The target is a RelE/ParE family toxin of a type II toxin-antitoxin system, from Sphingomonadaceae.

Target sequence: MIALRFRKEAEADLRDVVSYYRDVAPEVLPRILDDIHHALRRLQDYPQLGAAVEGRSFRRIVTLRYHFKIAYLIEEPFLTVLGIFRYQDRES

Starting nanobody, numbered sequentially along the chain: QVQLQESGGGLVQAGGSLRLSCAASGYTFSLLQMAWYRQAPGKEREFVAAINTRGRTVYADSVKGRFTISRDNAKNTVYLQMNSLKPEDTAVYYCAALALSLEGAATYWGQGTQVTVSS

Nothing here is measured: all structures and effects on binding are computed.

## Variant 1: Positions 57 and 102

The binder takes Thr57→Ile in CDR2 and Leu102→Tyr in CDR3. The starting design has no reliable pose, so neither original residue has assignable contacts. If tested, this pair is expected to come out behind the start, which remains the current lead. The variant cannot be placed reliably either, leaving the drop unexplained.

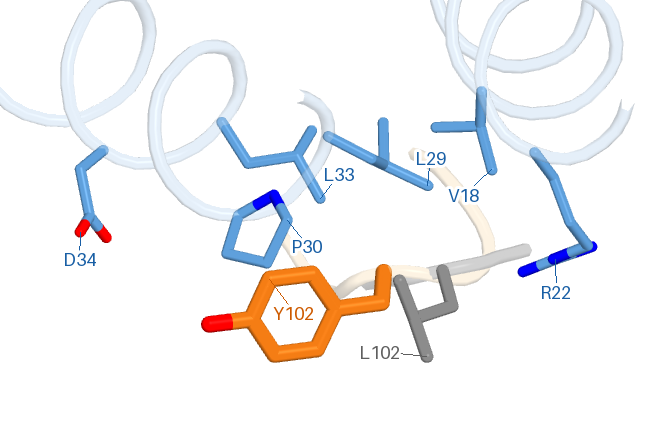
Leu102→Tyr, with the old side chain gray, the new one orange and target residues including Arg22, Leu29 and Leu33 blue. Each close-up shows one of several predicted models, with close polar atoms joined by dashes; only those that persist from model to model count as bonds in the text.

## Variant 2: Positions 33 and 103

Gln33→Trp in CDR1 and Glu103→Trp in CDR3 replace two polar residues, whose partners are still unknown, with large aromatics. Seemingly, the variant's affinity is lower than the current lead's, as modelled. No dependable pose emerges to show which tryptophan is responsible.

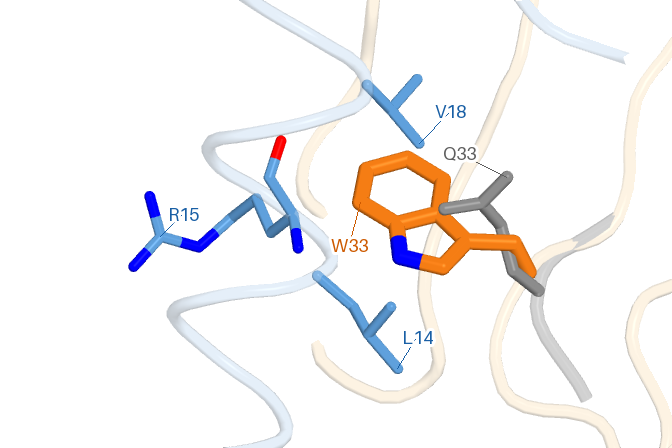
Gln33→Trp with target Leu14, Arg15 and Val18, the old binder superimposed on the new pose.

## Variant 3: Positions 54 and 100

Arg54→Gly removes a positive charge from CDR2, and Leu100→Ile moves a side-chain branch in CDR3. Neither old residue has trustworthy contacts. The predicted effect on binding is strongly favorable, and the variant becomes the current lead.

The binder now has a defined pose. Its Ile100 rests against target Phe6 and His37, with a backbone hydrogen bond to the histidine, while Gly54 grazes target Arg41. Removing one arginine near another may relieve repulsion, but the two mutations cannot be credited separately.

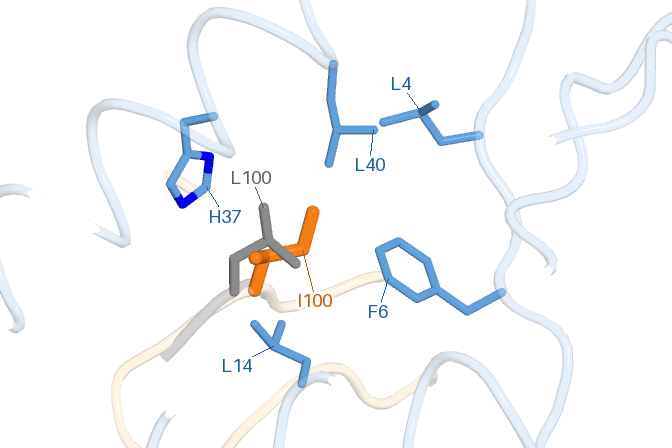
Leu100→Ile with target Leu4, Phe6, Leu14, His37 and Leu40.

## Variant 4: Position 56

Arg56→Ser shortens a CDR2 residue that lies against target Met1 and forms a salt bridge with target Asp45. The binder with this mutation is a stronger predicted hit than the current lead and replaces it.

Ser56 keeps the methionine contact without the salt bridge. Elsewhere, binder Leu32 settles against target His37, Leu40 and Arg41, while binder Ile100 loses its packing on target Phe6 and its hydrogen bond. The smaller residue may let CDR1 seat better on the target helix, outweighing the lost charge pair.

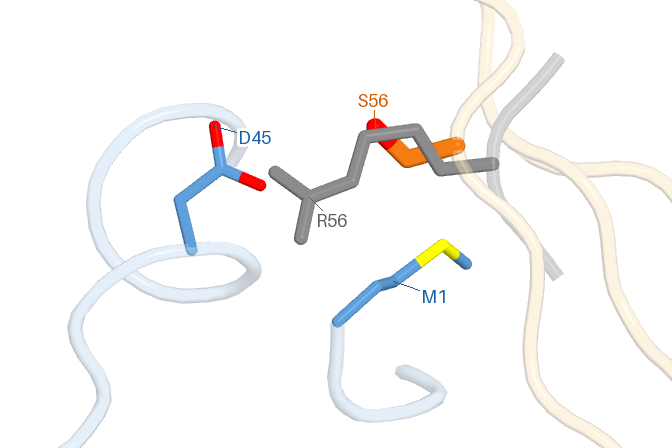
Arg56→Ser with target Met1 and Asp45.

## Variant 5: Positions 33, 51, 52 and 98

The mutations are Gln33→Ile, Ile51→Tyr, Asn52→Tyr and Leu98→Val. Binder Gln33 hydrogen-bonds to target Gln44 and the backbone of target Leu4. In CDR2, Ile51 skims target Met1, while Asn52 packs there and also bonds to target Gln44. Leu98 in CDR3 covers target Leu4 and Phe6.

Were the binder to take on all four, the predicted result would be a large loss of binding. The pose becomes uncertain. Isoleucine cannot make glutamine's side-chain hydrogen bonds, and the tyrosines may crowd the site, though no single cause is isolated.

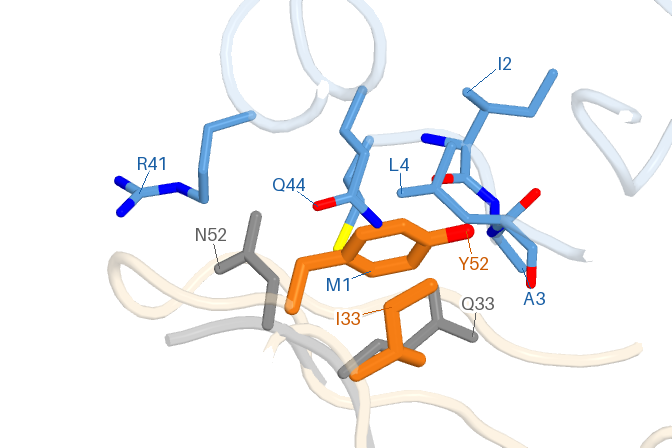
Gln33→Ile and Asn52→Tyr overlaid on the earlier pose, with target Met1, Leu4 and Gln44.

## Variant 6: Positions 52, 53, 57 and 101

This variant combines Asn52→Ser, Thr53→Leu and Thr57→Tyr in CDR2 with Ser101→Lys in CDR3. Asn52 and Thr53 hydrogen-bond to target Gln44 and Arg41 respectively; the other two hardly reach the target. If tested, it is predicted to finish far behind the current lead.

Leu53 packs among target Leu4, His37, Arg41 and Gln44, with a backbone bond to the last. However, both original hydrogen bonds disappear, and binder Leu32 leaves the helix. The new leucine may gain its contacts by displacing better ones.

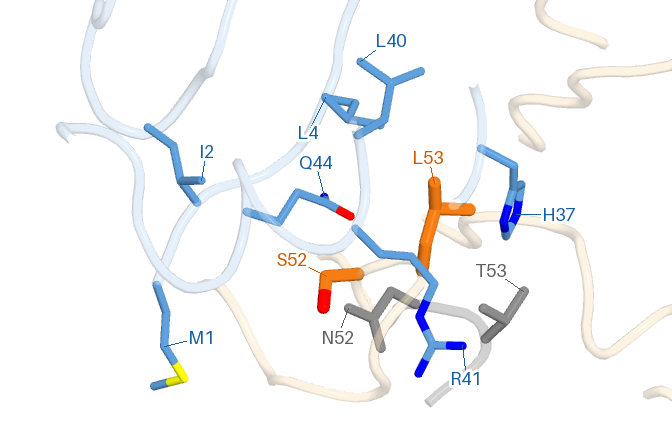
Thr53→Leu and Asn52→Ser with target Leu4, His37, Arg41 and Gln44.

## Variant 7: Position 57

Thr57→Ile now appears alone, at a CDR2 residue that only brushes target Met1. The variant should, by prediction, bind about as well as the current lead, and it is not carried forward. Isoleucine makes the same marginal contact, so its extra hydrophobic surface probably goes unused.

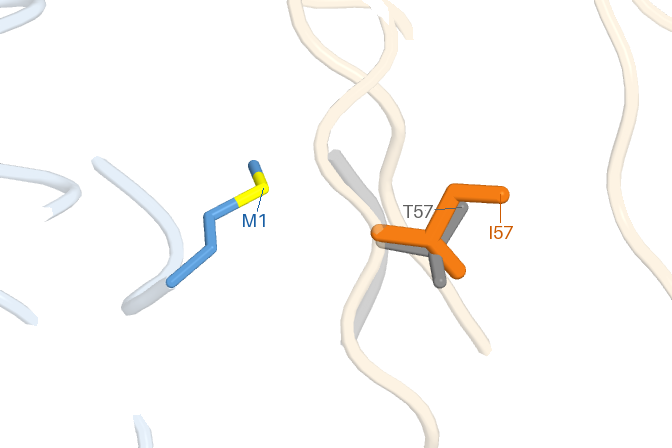
Thr57→Ile with target Met1.

## Variant 8: Positions 53 and 58

Thr53→Ser and Val58→Ala trim two branched CDR2 residues. Thr53 hydrogen-bonds to target Arg41, and Val58 sits on target Met1 and Ala3. Adopting both would improve modelled binding, and this becomes the current lead.

Ser53 now bonds to target His37, and Ala58 keeps only the methionine contact. Binder Leu32 also loses its packing against target Arg41. The gain may reflect an easier fit for the loop or a better-placed hydroxyl.

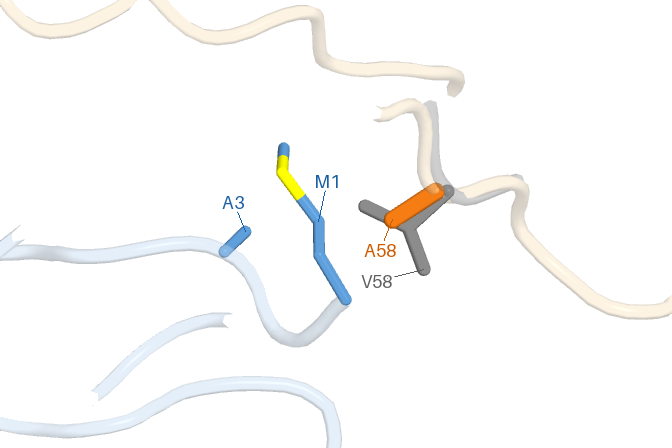
Val58→Ala with target Met1 and Ala3.

## Variant 9: Positions 51, 98, 100 and 102

Ile51→Leu, at the fringe of target Met1, accompanies Leu98→Gly, Ile100→Leu and Leu102→Asn. In CDR3, Leu98 contacts target Leu4 and Phe6, Ile100 contacts target Leu14 and Leu33, and Leu102 contacts target Leu29. In a test, the variant is expected to trail the current lead.

Gly98 has no lasting contact, and Asn102 retains only a backbone hydrogen bond to target Arg22. Leu100 packs against target Leu14, Ile36 and His37. Lost hydrophobic coverage is a likely cause, since glycine has no side chain to fill the space leucine leaves.

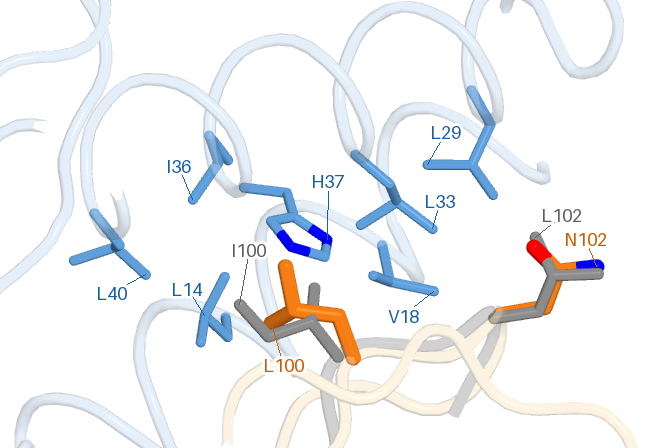
Ile100→Leu and Leu102→Asn with target Leu14, Leu29, Leu33, Ile36 and His37.

## Variant 10: Positions 31 and 103

Leu31→Pro alters a CDR1 residue grazing target His37, and Glu103→Arg reverses a CDR3 charge lightly touching target Val18 and Arg22. Computed affinity seems about the same as that of the current lead, which stays.

Pro31 remains marginal, and Arg103 finds no stable partner, with small shifts in neighboring CDR3 packing. Both positions probably lie too far out to matter much.

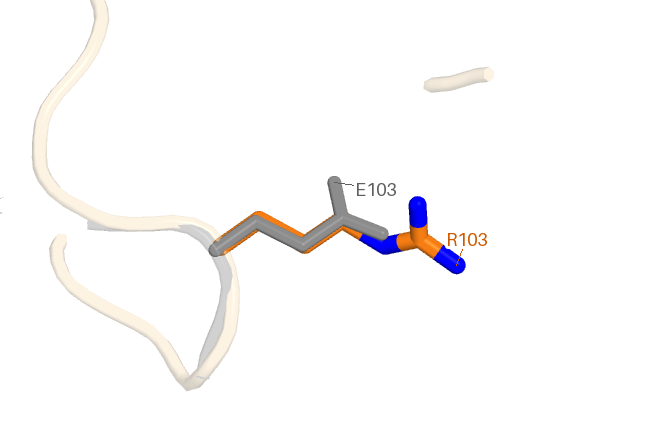
Glu103→Arg, with no target residue near enough to be drawn.

## Variant 11: Position 102

Leu102→Arg changes a side chain that leans on target Leu29, at a residue whose backbone bonds to target Arg22. The prediction is essentially no effect, and the current lead is kept.

The backbone bond survives, but the packing goes, as does that of binder Ile100 on target Leu33. A bond made through the main chain may explain why such different side chains are tolerated.

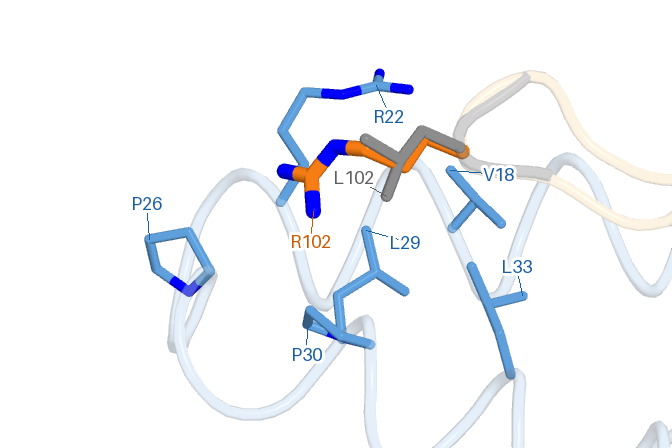
Leu102→Arg with target Arg22, Leu29 and Leu33.

## Variant 12: Positions 52, 56, 98 and 106

Asn52→Ser and Ser56→Arg come with Leu98→Gly and Ala106→Leu. Both CDR2 residues contact target Met1, and Asn52 bonds to target Gln44. In CDR3, Leu98 covers target Leu4 and Phe6, while Ala106 just reaches target Glu11.

This binder is a far weaker predicted hit than the current lead and has no credible pose. Weakening a polar anchor and a hydrophobic one together is a plausible cause, and the set also undoes the helpful mutation of variant 4.

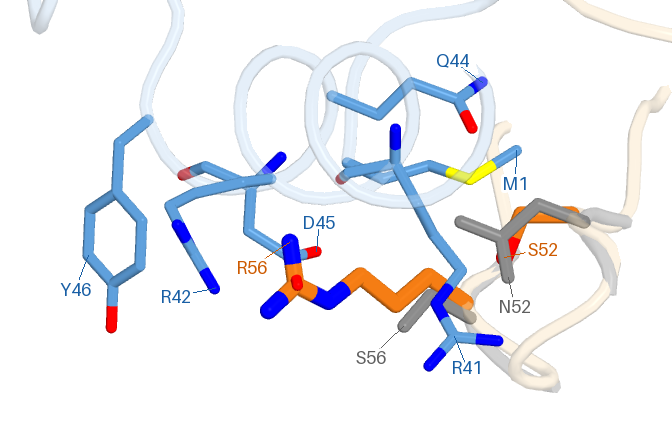
Asn52→Ser and Ser56→Arg overlaid on the earlier pose, with target Met1, Gln44 and Asp45.

## Variant 13: Positions 54 and 105

Gly54→Val adds a side chain at the edge of target Arg41. Ala105→Ser adds a hydroxyl where CDR3 meets target Phe6 and Leu14. The variant is expected to bind about as tightly as the current lead and is not retained.

Val54 stays peripheral, and Ser105 only skims target Glu11 and Leu14. Binder Ser53 loses its hydrogen bond, but new packing by binder Leu32 and Ile100 along the helix bearing target His37 may compensate.

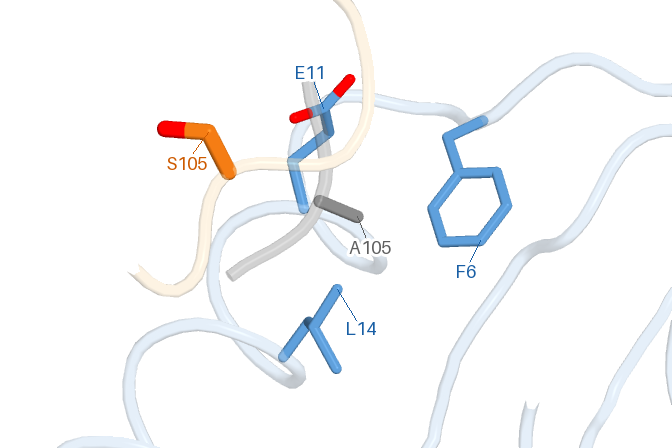
Ala105→Ser with target Phe6, Glu11 and Leu14.

## Variant 14: Positions 52 and 54

Asn52→Gly is paired with Gly54→Ile. Asn52 packs against target Met1 and Gln44 and bonds to the latter, while Gly54 brushes target Arg41. Were the binder to take both, predicted binding would fall below the current lead's.

Gly52 loses the hydrogen bond, Ile54 gains no real contact, and binder Ser53 releases target His37. Since valine at position 54 is tolerated in variant 13, removing the asparagine is the likelier cause.

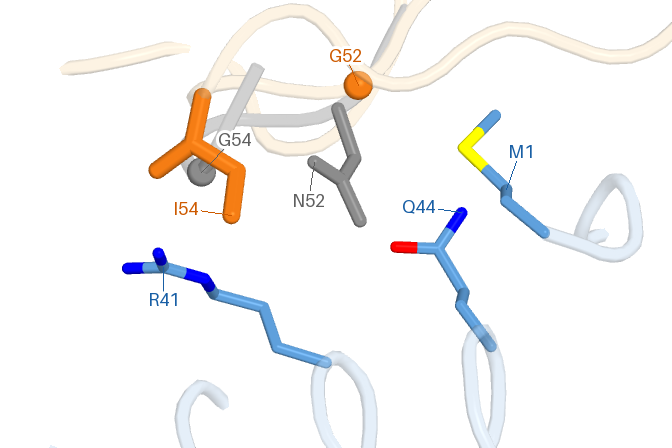
Asn52→Gly and Gly54→Ile with target Met1, Arg41 and Gln44.

## Variant 15: Positions 53 and 106

Ser53→Thr restores a methyl group to the residue bonded to target His37, and Ala106→Tyr enlarges one grazing target Glu11. If tested, the pair is predicted to land far behind the current lead.

Thr53 loses that bond and only skims target Arg41, while Tyr106 scarcely meets target Glu11 and Arg15. Binder Ile100 gains contacts, but binder Asn52 loses its bond to target Gln44, and binder Leu32 leaves target Leu4 and Leu40. Extra bulk at either site may shift the binder off these anchors.

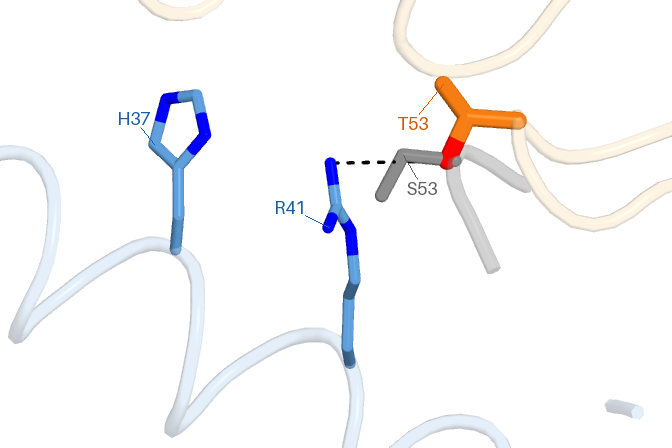
Ser53→Thr with target His37 and Arg41.

## Variant 16: Positions 29, 31, 102 and 104

CDR1 takes Phe29→Ser and Leu31→Ile, and CDR3 takes Leu102→Arg and Gly104→Pro. Phe29 has no persistent contact, and Leu31 brushes target His37. Leu102 engages target Arg22 and Leu29, while Gly104 lies loosely over target Leu14, Arg15 and Val18. Modelled affinity appears higher than the current lead's, and all four mutations carry forward.

Pro104 now packs against target Arg15, while the other three keep their predecessors' contact patterns. Binder Ile100 trades target Leu14 for Phe6 and Ile36, and binder Ala105 loses its packing. Proline may stiffen CDR3 in a useful shape. Leu102→Arg alone is neutral in variant 11, but the remaining contributions cannot be separated.

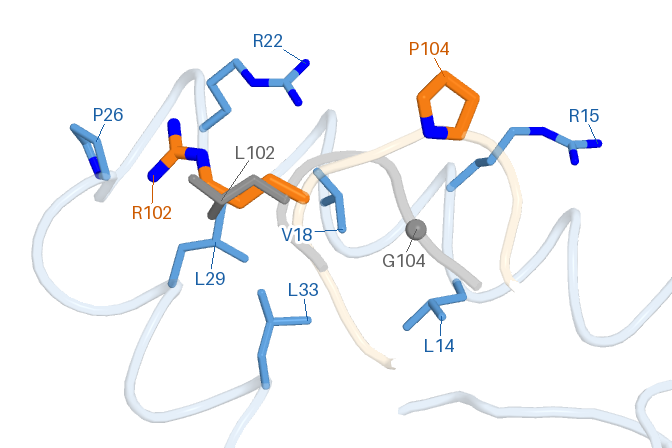
Leu102→Arg and Gly104→Pro with target Arg15, Val18, Arg22 and Leu29.

## Variant 17: Positions 56, 101, 102 and 106

The mutations are Ser56→Gly, Ser101→Asp, Arg102→Tyr and Ala106→Gly. Ser56 rests on target Met1, and Ser101 grazes target Val18 and Leu33. Arg102 and Ala106 both pack against the target, with backbone bonds to its Arg22 and Glu11 respectively. The computed effect is roughly neutral, so the current lead stands.

All four new residues make only slight contact, and both backbone bonds vanish. A new salt bridge from binder Glu103 to target Arg22, with binder Ala105 returning to target Leu14, may offset the losses.

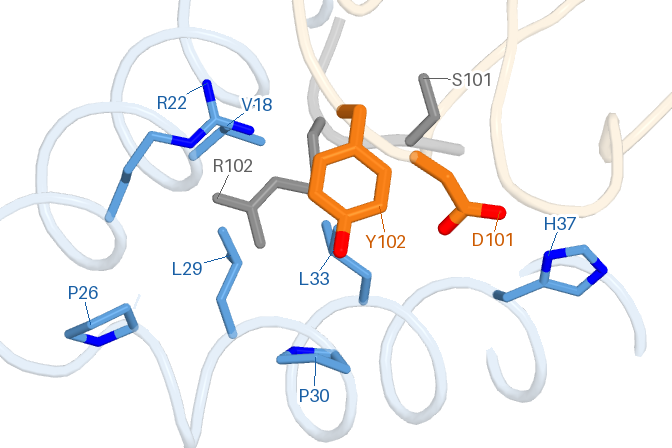
Arg102→Tyr and Ser101→Asp with target Arg22, Leu29, Leu33 and His37.

## What the predictions favor

The best design is variant 16, with a confidently modelled interface and far better predicted binding than the start. It carries Phe29→Ser, Leu31→Ile, Thr53→Ser, Arg54→Gly, Arg56→Ser, Val58→Ala, Leu100→Ile, Leu102→Arg and Gly104→Pro.

Final sequence: QVQLQESGGGLVQAGGSLRLSCAASGYTSSILQMAWYRQAPGKEREFVAAINSGGSTAYADSVKGRFTISRDNAKNTVYLQMNSLKPEDTAVYYCAALAISREPAATYWGQGTQVTVSS

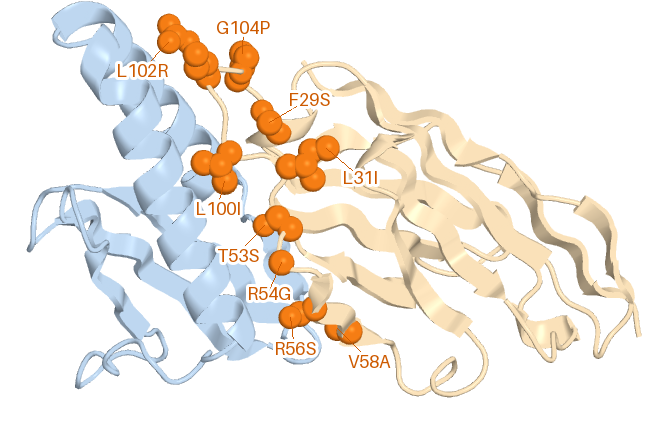
The whole final complex, with the target pale blue, the binder pale orange and side chains that differ from the start as orange spheres.

The predictions favor an aliphatic center, with binder Leu32, Leu98 and Ile100 covering target Leu4 and Phe6 on a strand and target Leu33, Ile36 and Leu40 on a helix. Framework Tyr37 and Phe47 add aromatic packing against target Phe78. Alongside, the amides of binder Gln33 and Asn52 hydrogen-bond to target Gln44.

Nearby CDR2 residues do best when small: Ser53 offers a hydroxyl to target His37 and Arg41, while Ser56 and Ala58 fit against target Met1. In CDR3, Pro104 meets target Arg15, Ala106 and Thr107 bond to target Glu11, and the backbone of Arg102 bonds to target Arg22. Binder positions 31, 57, 102 and 103 appear more permissive.

The predictions argue against arginine at binder position 56, added bulk at 53 or 106, and replacing Gln33, Asn52 or Leu98. Only the first of these warnings rests on an isolated mutation; the others are inferred from combinations.